# Nanobody substitutions against a Rhodococcus PH domain-containing protein

The target is a PH domain-containing protein from Rhodococcus.

Target sequence: MRLVTADDNFPLAGDADHEQASVWVEMLDREIDEVSAAIEKTEQKALAEHRVGAVDRARRFDAEVERLGAQLRELHRMRRNLTDRFS

Starting nanobody, numbered sequentially along its chain: EVQLVESGGGLVQPGGSLRLSCAASGFTLSVYEMSWVRQAPGKGLEWIGRIDIFGDTSYNPSLQSLVTISRDNSKNTLYLQMNSLRAEDTATYYCARHNHSNFEIDYWGQGTTVTVSS

This is the structural model for those sequences.
């Protein structure tokens, strides 16, 4: 329950906002874990391709790691914004 | 296999400068938070600073005017620049990688030793 205006937001409604933020943080933490696992998996693929001299395939995996890194940064930015507002 | 190898340590005179390197292999440096930590003989670990996943640096306030952390992503290498070195900066210097979830350190290097002596 929360009152922007009236009473969705007092010890009240602020408590409901903290509970909702906690749910969002949990969802973000799951997303972070998924992206982190994808990074590690892709790093292993890049390493394997480098070992066999498959330079073009290795570069494609390296580029994918950078893309996943951008997703990771965005997820952590969202998480930090939530924890800074509702801590 | 994740490896961190520090180098660049050695003997330096007080007032001197030194740049340490941390070569990373088995992972992409730019997507992880990284720290420098040091340990003076007979002392505990002292955190020097970090570069986060956004590329922003933060430092131990007692050291921030003396140190600069940077990285070169094309070389997968982290750096620690130290200036105006003093005898109390004599220590073994380590780089460390933080995990993505809660940023706890998950890998350490073997360290490189800096001795500041006149």
């Amino acid at each position: 329950m929360r009152l922007v205006t009236a009473d969705d937001n007092f010890p009240l409604a602020g408590d409901a906002d903290h509970e909702q933020a906690s749910v969002w943080v949990e969802m973000l933490d799951r997303e972070i874990d998924e992206v982190s696992a994808a990074i590690e998996k892709t790093e292993q693929k890049a390493l394997a391709e480098h070992r066999v001299g498959a330079v073009d395939r290795a570069r494609r995996f390296d580029a994918e790691v950078e893309r996943l890194g951008a997703q990771l940064r965005e997820l952590h930015r969202m998480r930090r914004n939530l924890t800074d507002r509702f801590s | 296999e994740v490896q961190l190898v520090e180098s660049g340590g050695g003997l330096v005179q007080p007032g001197g400068s030194l740049r340490l390197s941390c070569a990373a292999s088995g992972f992409t440096l730019s997507v992880y938070e990284m720290s420098w930590v040091r340990q003076a003989p007979g002392k505990g670990l002292e955190w020097i600073g970090r570069i986060d996943i956004f590329g922003d640096t933060s430092y131990n306030p007692s050291l921030q005017s003396l140190v600069t952390i940077s990285r070169d992503n094309s070389k997968n290498t982290l750096y620690l620049q130290m200036n105006s070195l003093r005898a109390e900066d004599t220590a073994t210097y380590y780089c460390a990688r933080h995990n993505h979830s809660n940023f706890e350190i998950d890998y350490w290097g073997q360290g490189t030793t800096v001795t500041v002596s006149s």

All structures and binding outcomes here are computational predictions, and none has been measured.

## CDR1 and the neighboring loops

Step 1. With the starting nanobody as the reference, what does Ser30Asn in CDR1 do?

Result: The substitution is computed to be strongly unfavorable. Ser30 hydrogen-bonds to target Glu66 and makes a backbone hydrogen bond with target Arg73. Asparagine is also polar, but the variant has no reliably predicted binding position, so the cause is unclear.

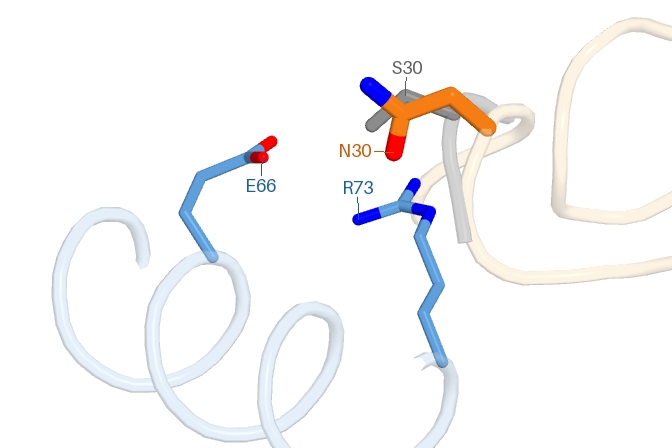
Ser30Asn, with the old side chain in gray, the new one in orange, and target Glu66 and Arg73 in blue. These views use one predicted model apiece and draw its polar contacts as dashes; the text counts only contacts that most of the models share.

Step 2. How does Val31Trp, next along CDR1, fare?

Result: It is computed to be highly unfavorable. Val31 rests against target Val65 and Gly69, where glycine lets a small side chain approach the helix closely. Tryptophan may be too bulky for that fit, although its placement is uncertain.

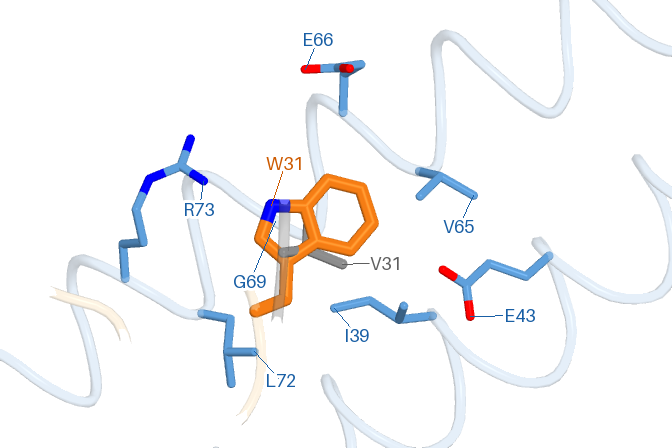
Val31Trp, with target residues including Val65, Gly69 and Leu72.

Step 3. What follows from Phe103Tyr in CDR3?

Result: The computed effect is strongly unfavorable. Phe103 lies against target His76. Tyrosine adds only a hydroxyl, which could be costly to bury without a partner, but the variant's complex is too uncertain to confirm this.

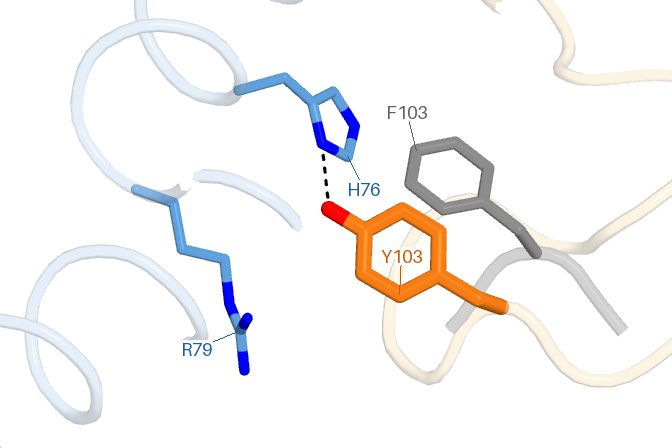
Phe103Tyr beside target His76 and Arg79.

Step 4. What about Val31Leu in CDR1?

Result: Leucine is computed to be much less favorable than valine. It is similarly hydrophobic but reaches farther, so shape may matter against target Val65 and Gly69. No dependable arrangement emerges to show its own contacts.

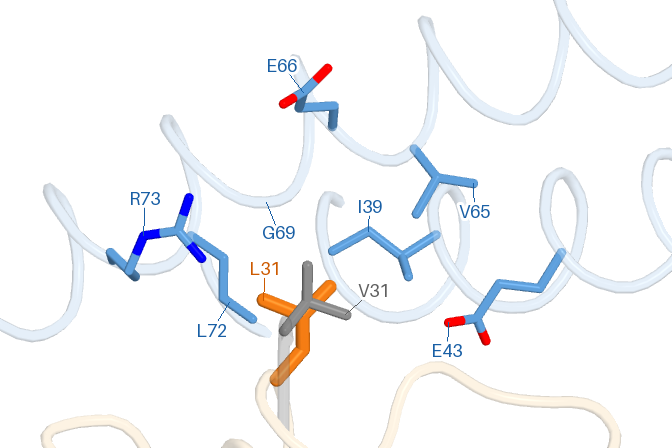
Val31Leu, with target residues including Ile39, Val65 and Gly69.

Step 5. How do Ser30Thr in CDR1 and Ile53Met in CDR2 perform together?

Result: The pair is computed to be strongly unfavorable. In the reference, Ser30 bonds to target Glu66 and Arg73, while Ile53 packs against target Leu72, Arg73 and His76. The variant cannot be placed with confidence, and the effects of the added branch at 30 and the more flexible chain at 53 cannot be separated.

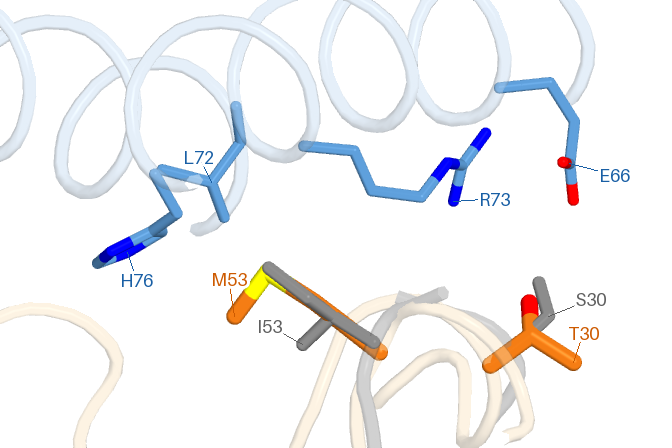
Ser30Thr and Ile53Met with target Glu66, Leu72, Arg73 and His76.

Step 6. What happens when CDR1 takes both Val31Ser and Tyr32Ala?

Result: Together they are computed to be very unfavorable, and the binding geometry is unresolved. They replace the valine that meets target Val65 and Gly69 and the tyrosine that packs against and hydrogen-bonds to target Glu43. Losing either surface could contribute.

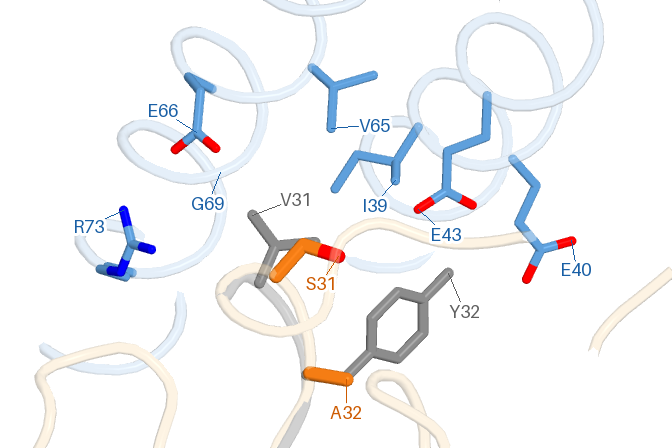
Val31Ser and Tyr32Ala laid onto the earlier design's pose, near target Glu43, Val65 and Gly69.

Step 7. What is the effect of Tyr32Arg in CDR1?

Result: This substitution is computed to be strongly favorable, and the variant becomes the reference. Tyrosine's contacts with target Glu43 give way to a salt bridge with target Glu40. A long, positively charged side chain plausibly suits this acidic stretch of helix. The gain comes even though binder His100 loses its hydrogen bond to target Ser36 and its packing against Ile39.

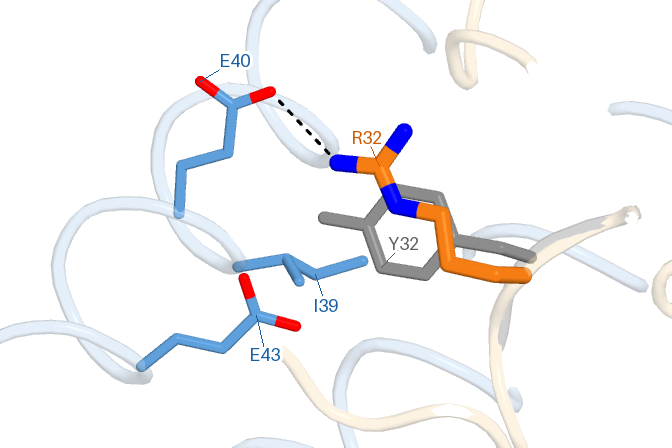
Tyr32Arg with target Ile39, Glu40 and Glu43.

## The surface around target His76

Step 8. With Arg32 in place, how does Phe103Tyr fare?

Result: It is again computed to be strongly unfavorable. Phenylalanine still meets target His76 in the reference, whereas the tyrosine variant yields no trustworthy complex. The same outcome in two backgrounds suggests that the hydroxyl is poorly tolerated here.

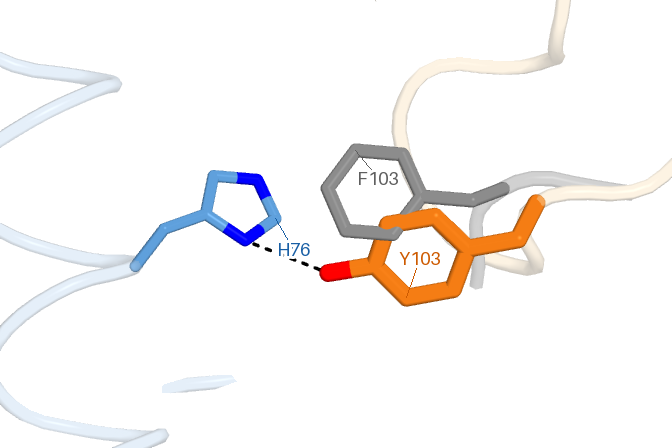
Phe103Tyr beside target His76.

Step 9. What does Ile53Tyr do in CDR2?

Result: The change is computed to be highly unfavorable. Ile53 sits against target Arg73 and His76, with a backbone hydrogen bond to Arg73. A broad aromatic ring may not fit that space, though the prediction leaves the variant's position unsettled.

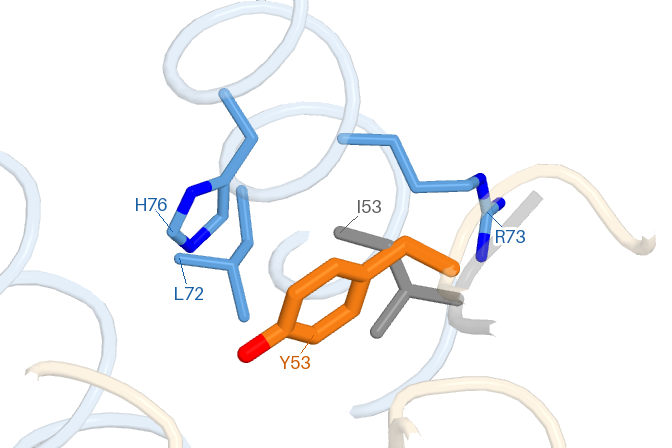
Ile53Tyr with target Leu72, Arg73 and His76.

## The edge of CDR1 and the CDR3 loop

Step 10. How does Gly26Ala, at the beginning of CDR1, compare with the reference?

Result: It is computed to be favorable and is carried forward. Glycine only grazes target Glu43 and Gln44, and alanine is just as lightly in touch with Glu43 and Leu47. These contacts explain little, but the methyl group may help by restricting the loop's flexibility.

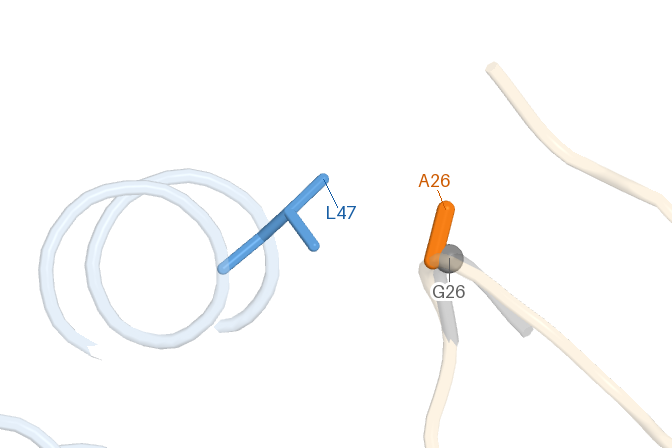
Gly26Ala near target Leu47.

Step 11. What comes of His100Glu in CDR3?

Result: Glutamate is computed to be far less favorable. His100 packs against target Ser36 and Leu72 and makes a backbone hydrogen bond with His76. A negative charge probably suits this partly hydrophobic patch poorly, but there is no reliable model of the new contacts.

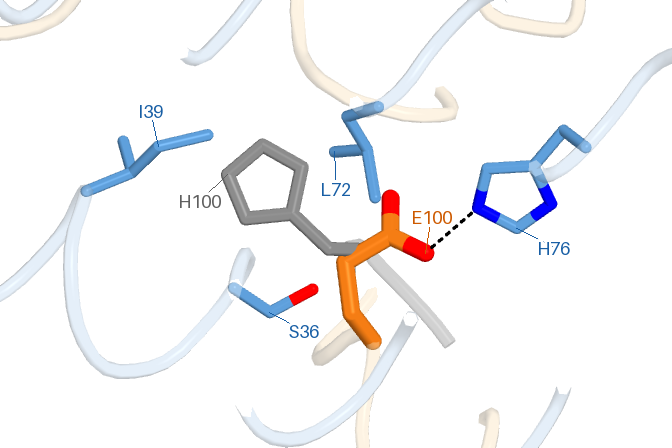
His100Glu with target Ser36, Ile39, Leu72 and His76.

Step 12. What do Phe27Leu in CDR1 and Phe103Pro in CDR3 do jointly?

Result: The combination is computed to be strongly unfavorable. Position 27 merely brushes target Glu43 with either residue, while proline gives up Phe103's packing against target His76. Binder His100 also loses its contacts with target Leu72 and His76, and Arg32 shifts its salt bridge from Glu40 to Glu43. New packing of binder Val31 on Ile39 and binder Phe54 on His76 does not compensate. A distorted CDR3 is plausible, but neither substitution is tested alone.

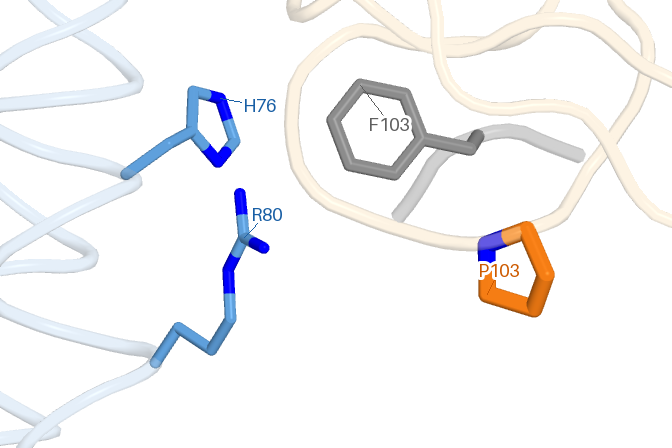
Phe103Pro with target His76 and Arg80.

Step 13. How does Thr28Ile in CDR1 turn out?

Result: It is computed to be unfavorable. Both residues make a backbone hydrogen bond with target Glu43 and rest against target Val65. Isoleucine trades a hydroxyl for more hydrocarbon, but the unchanged contacts do not explain the decline.

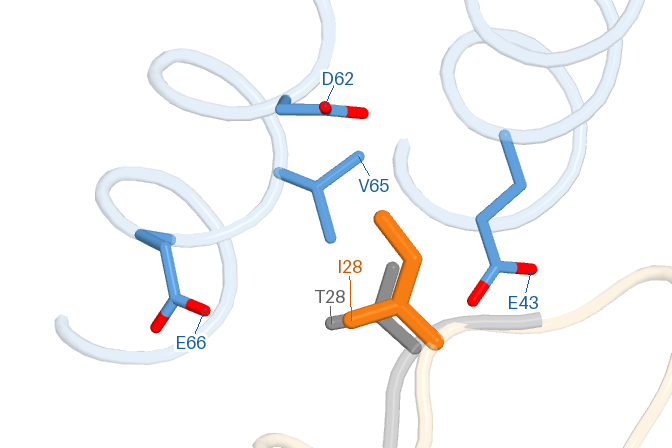
Thr28Ile with target Glu43, Asp62, Val65 and Glu66.

Step 14. What happens with His100Leu and Ser101Lys together in CDR3?

Result: The pair is computed to be favorable, and both enter the reference. Leu100 keeps histidine's contacts with target Ser36, Leu72 and His76 and adds packing against Ile39. Lys101 replaces serine's hydrogen bond to target Asp33 with packing and a salt bridge. Elsewhere, binder Arg32 switches from target Glu40 to Glu43, and binder Ile53 loses its backbone bond to Arg73. Hydrophobic fit and charge pairing could both help, but this step does not separate them.

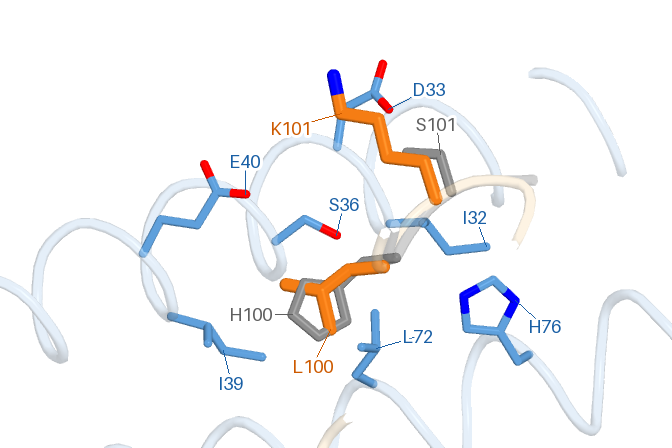
His100Leu and Ser101Lys, with target residues including Asp33, Ser36, Ile39 and Leu72.

## Packing and charge across the target helices

Step 15. How do Val31Leu in CDR1 and Ile53Pro in CDR2 fare as a pair?

Result: They are computed to be very unfavorable. Leu31 retains the packing against target Val65 and Gly69, but Pro53 loses isoleucine's hold on target Arg73 and His76. Binder Ala26 and Thr28 gain hydrogen bonds to target Gln44 and Glu43, respectively, while Thr28 parts from target Val65, Ser30 from target Glu66 and Phe54 from target Arg77. This suggests that both loops shift. Proline cannot take all the blame, since Val31Leu alone fares badly in step 4.

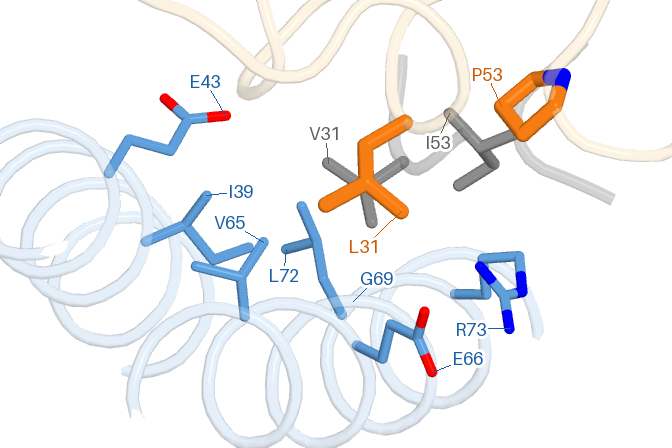
Val31Leu and Ile53Pro, with target residues including Val65, Gly69 and Arg73.

Step 16. What does Lys101Thr do in CDR3?

Result: The substitution is computed to be roughly neutral, so Lys101 stays. Threonine gives up the salt bridge and packing with target Asp33 and leans on target Ile32 instead. The new contact may offset the loss, or the salt bridge may contribute little.

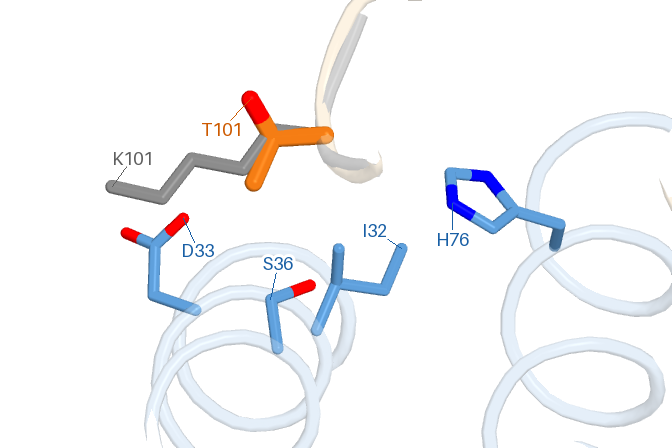
Lys101Thr with target Ile32, Asp33, Ser36 and His76.

Step 17. What is the outcome of Arg32Ala in CDR1?

Result: Alanine is computed to be strongly unfavorable. The salt bridge to target Glu43 disappears, and the short side chain finds no lasting partner. Binder Ser30 and Ile53 regain backbone hydrogen bonds to target Arg73 without making up the difference, which suggests that reaching the acidic patch matters more.

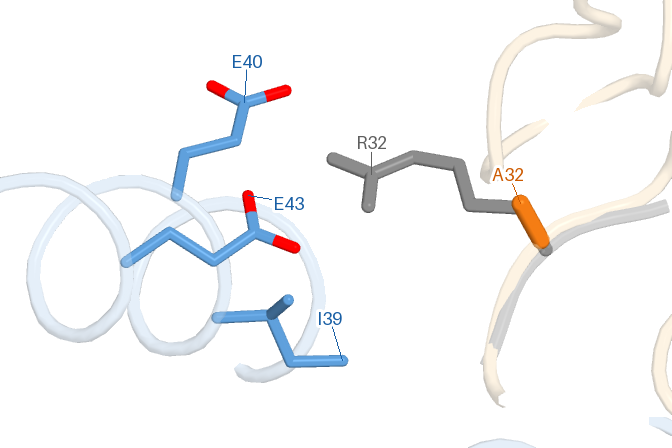
Arg32Ala with target Ile39, Glu40 and Glu43.

Step 18. How does the binder's adjacent Glu33Gln substitution compare?

Result: Its computed effect is about neutral, and the reference keeps Glu33. Neither side chain makes consistent contact with the target, which probably explains why removing the charge matters so little.

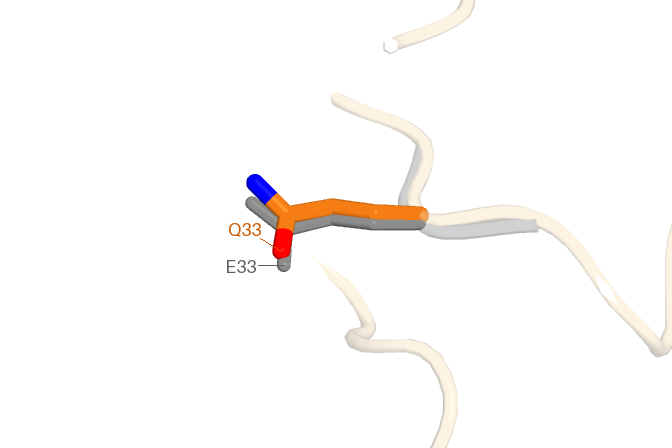
Glu33Gln, with no target residue near enough to be drawn.

Step 19. What follows from Ser30Glu in CDR1?

Result: It is computed to be essentially neutral, and Ser30 is retained. The hydrogen bond to target Glu66 is replaced by two negative charges in close proximity, which would normally repel. The contacts do not explain why this is tolerated when asparagine, in the starting background, is not.

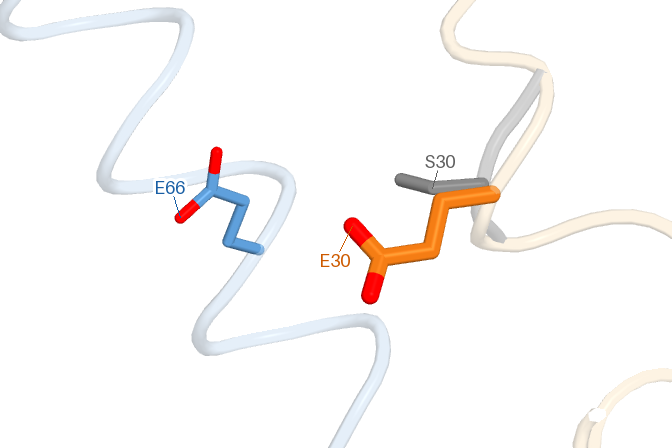
Ser30Glu beside target Glu66.

## The whole interface

The best design is the reference established in step 14, carrying Gly26Ala, Tyr32Arg, His100Leu and Ser101Lys. It is computed to be far more favorable than the start, and its interface is predicted with confidence.

Final sequence: EVQLVESGGGLVQPGGSLRLSCAASAFTLSVREMSWVRQAPGKGLEWIGRIDIFGDTSYNPSLQSLVTISRDNSKNTLYLQMNSLRAEDTATYYCARHNLKNFEIDYWGQGTTVTVSS

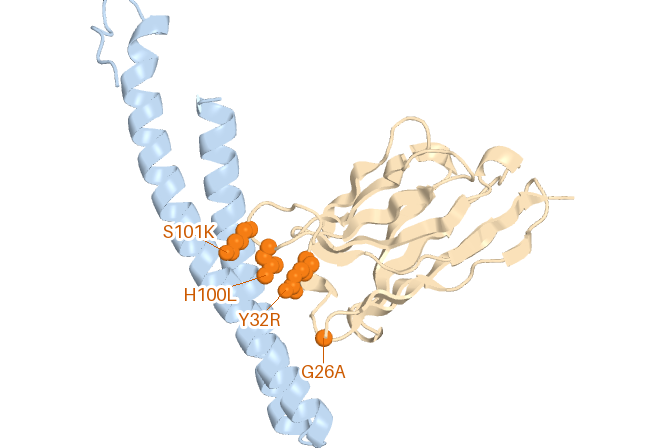
The final complex, with the target in pale blue, the binder in pale orange, and side chains that differ from the start as orange spheres.

What does this target want from a binder?

The predictions favor close hydrophobic packing on its helices, together with a positive charge that reaches target Glu40 or Glu43. Arginine at binder position 32 supplies that charge and has the clearest support. The packing comes from compact Val31 against target Val65 and Gly69, Ile53 against target Arg73 and His76, Leu100 against target Ser36, Ile39 and Leu72, and Phe103 against target His76. Binder Phe54 covers target Arg73, Arg77 and Arg80, although no alternative is tested there.

Around this core, the predictions prefer alanine to glycine at binder position 26 and threonine to isoleucine at 28. In the final background, position 101 accepts lysine or threonine, 33 glutamate or glutamine, and 30 serine or glutamate.

They argue against larger side chains at 31, alanine at 32, tyrosine at 53 or 103, glutamate at 100 and asparagine at 30. Proline at 53 or 103 also looks risky, though it appears only alongside other substitutions.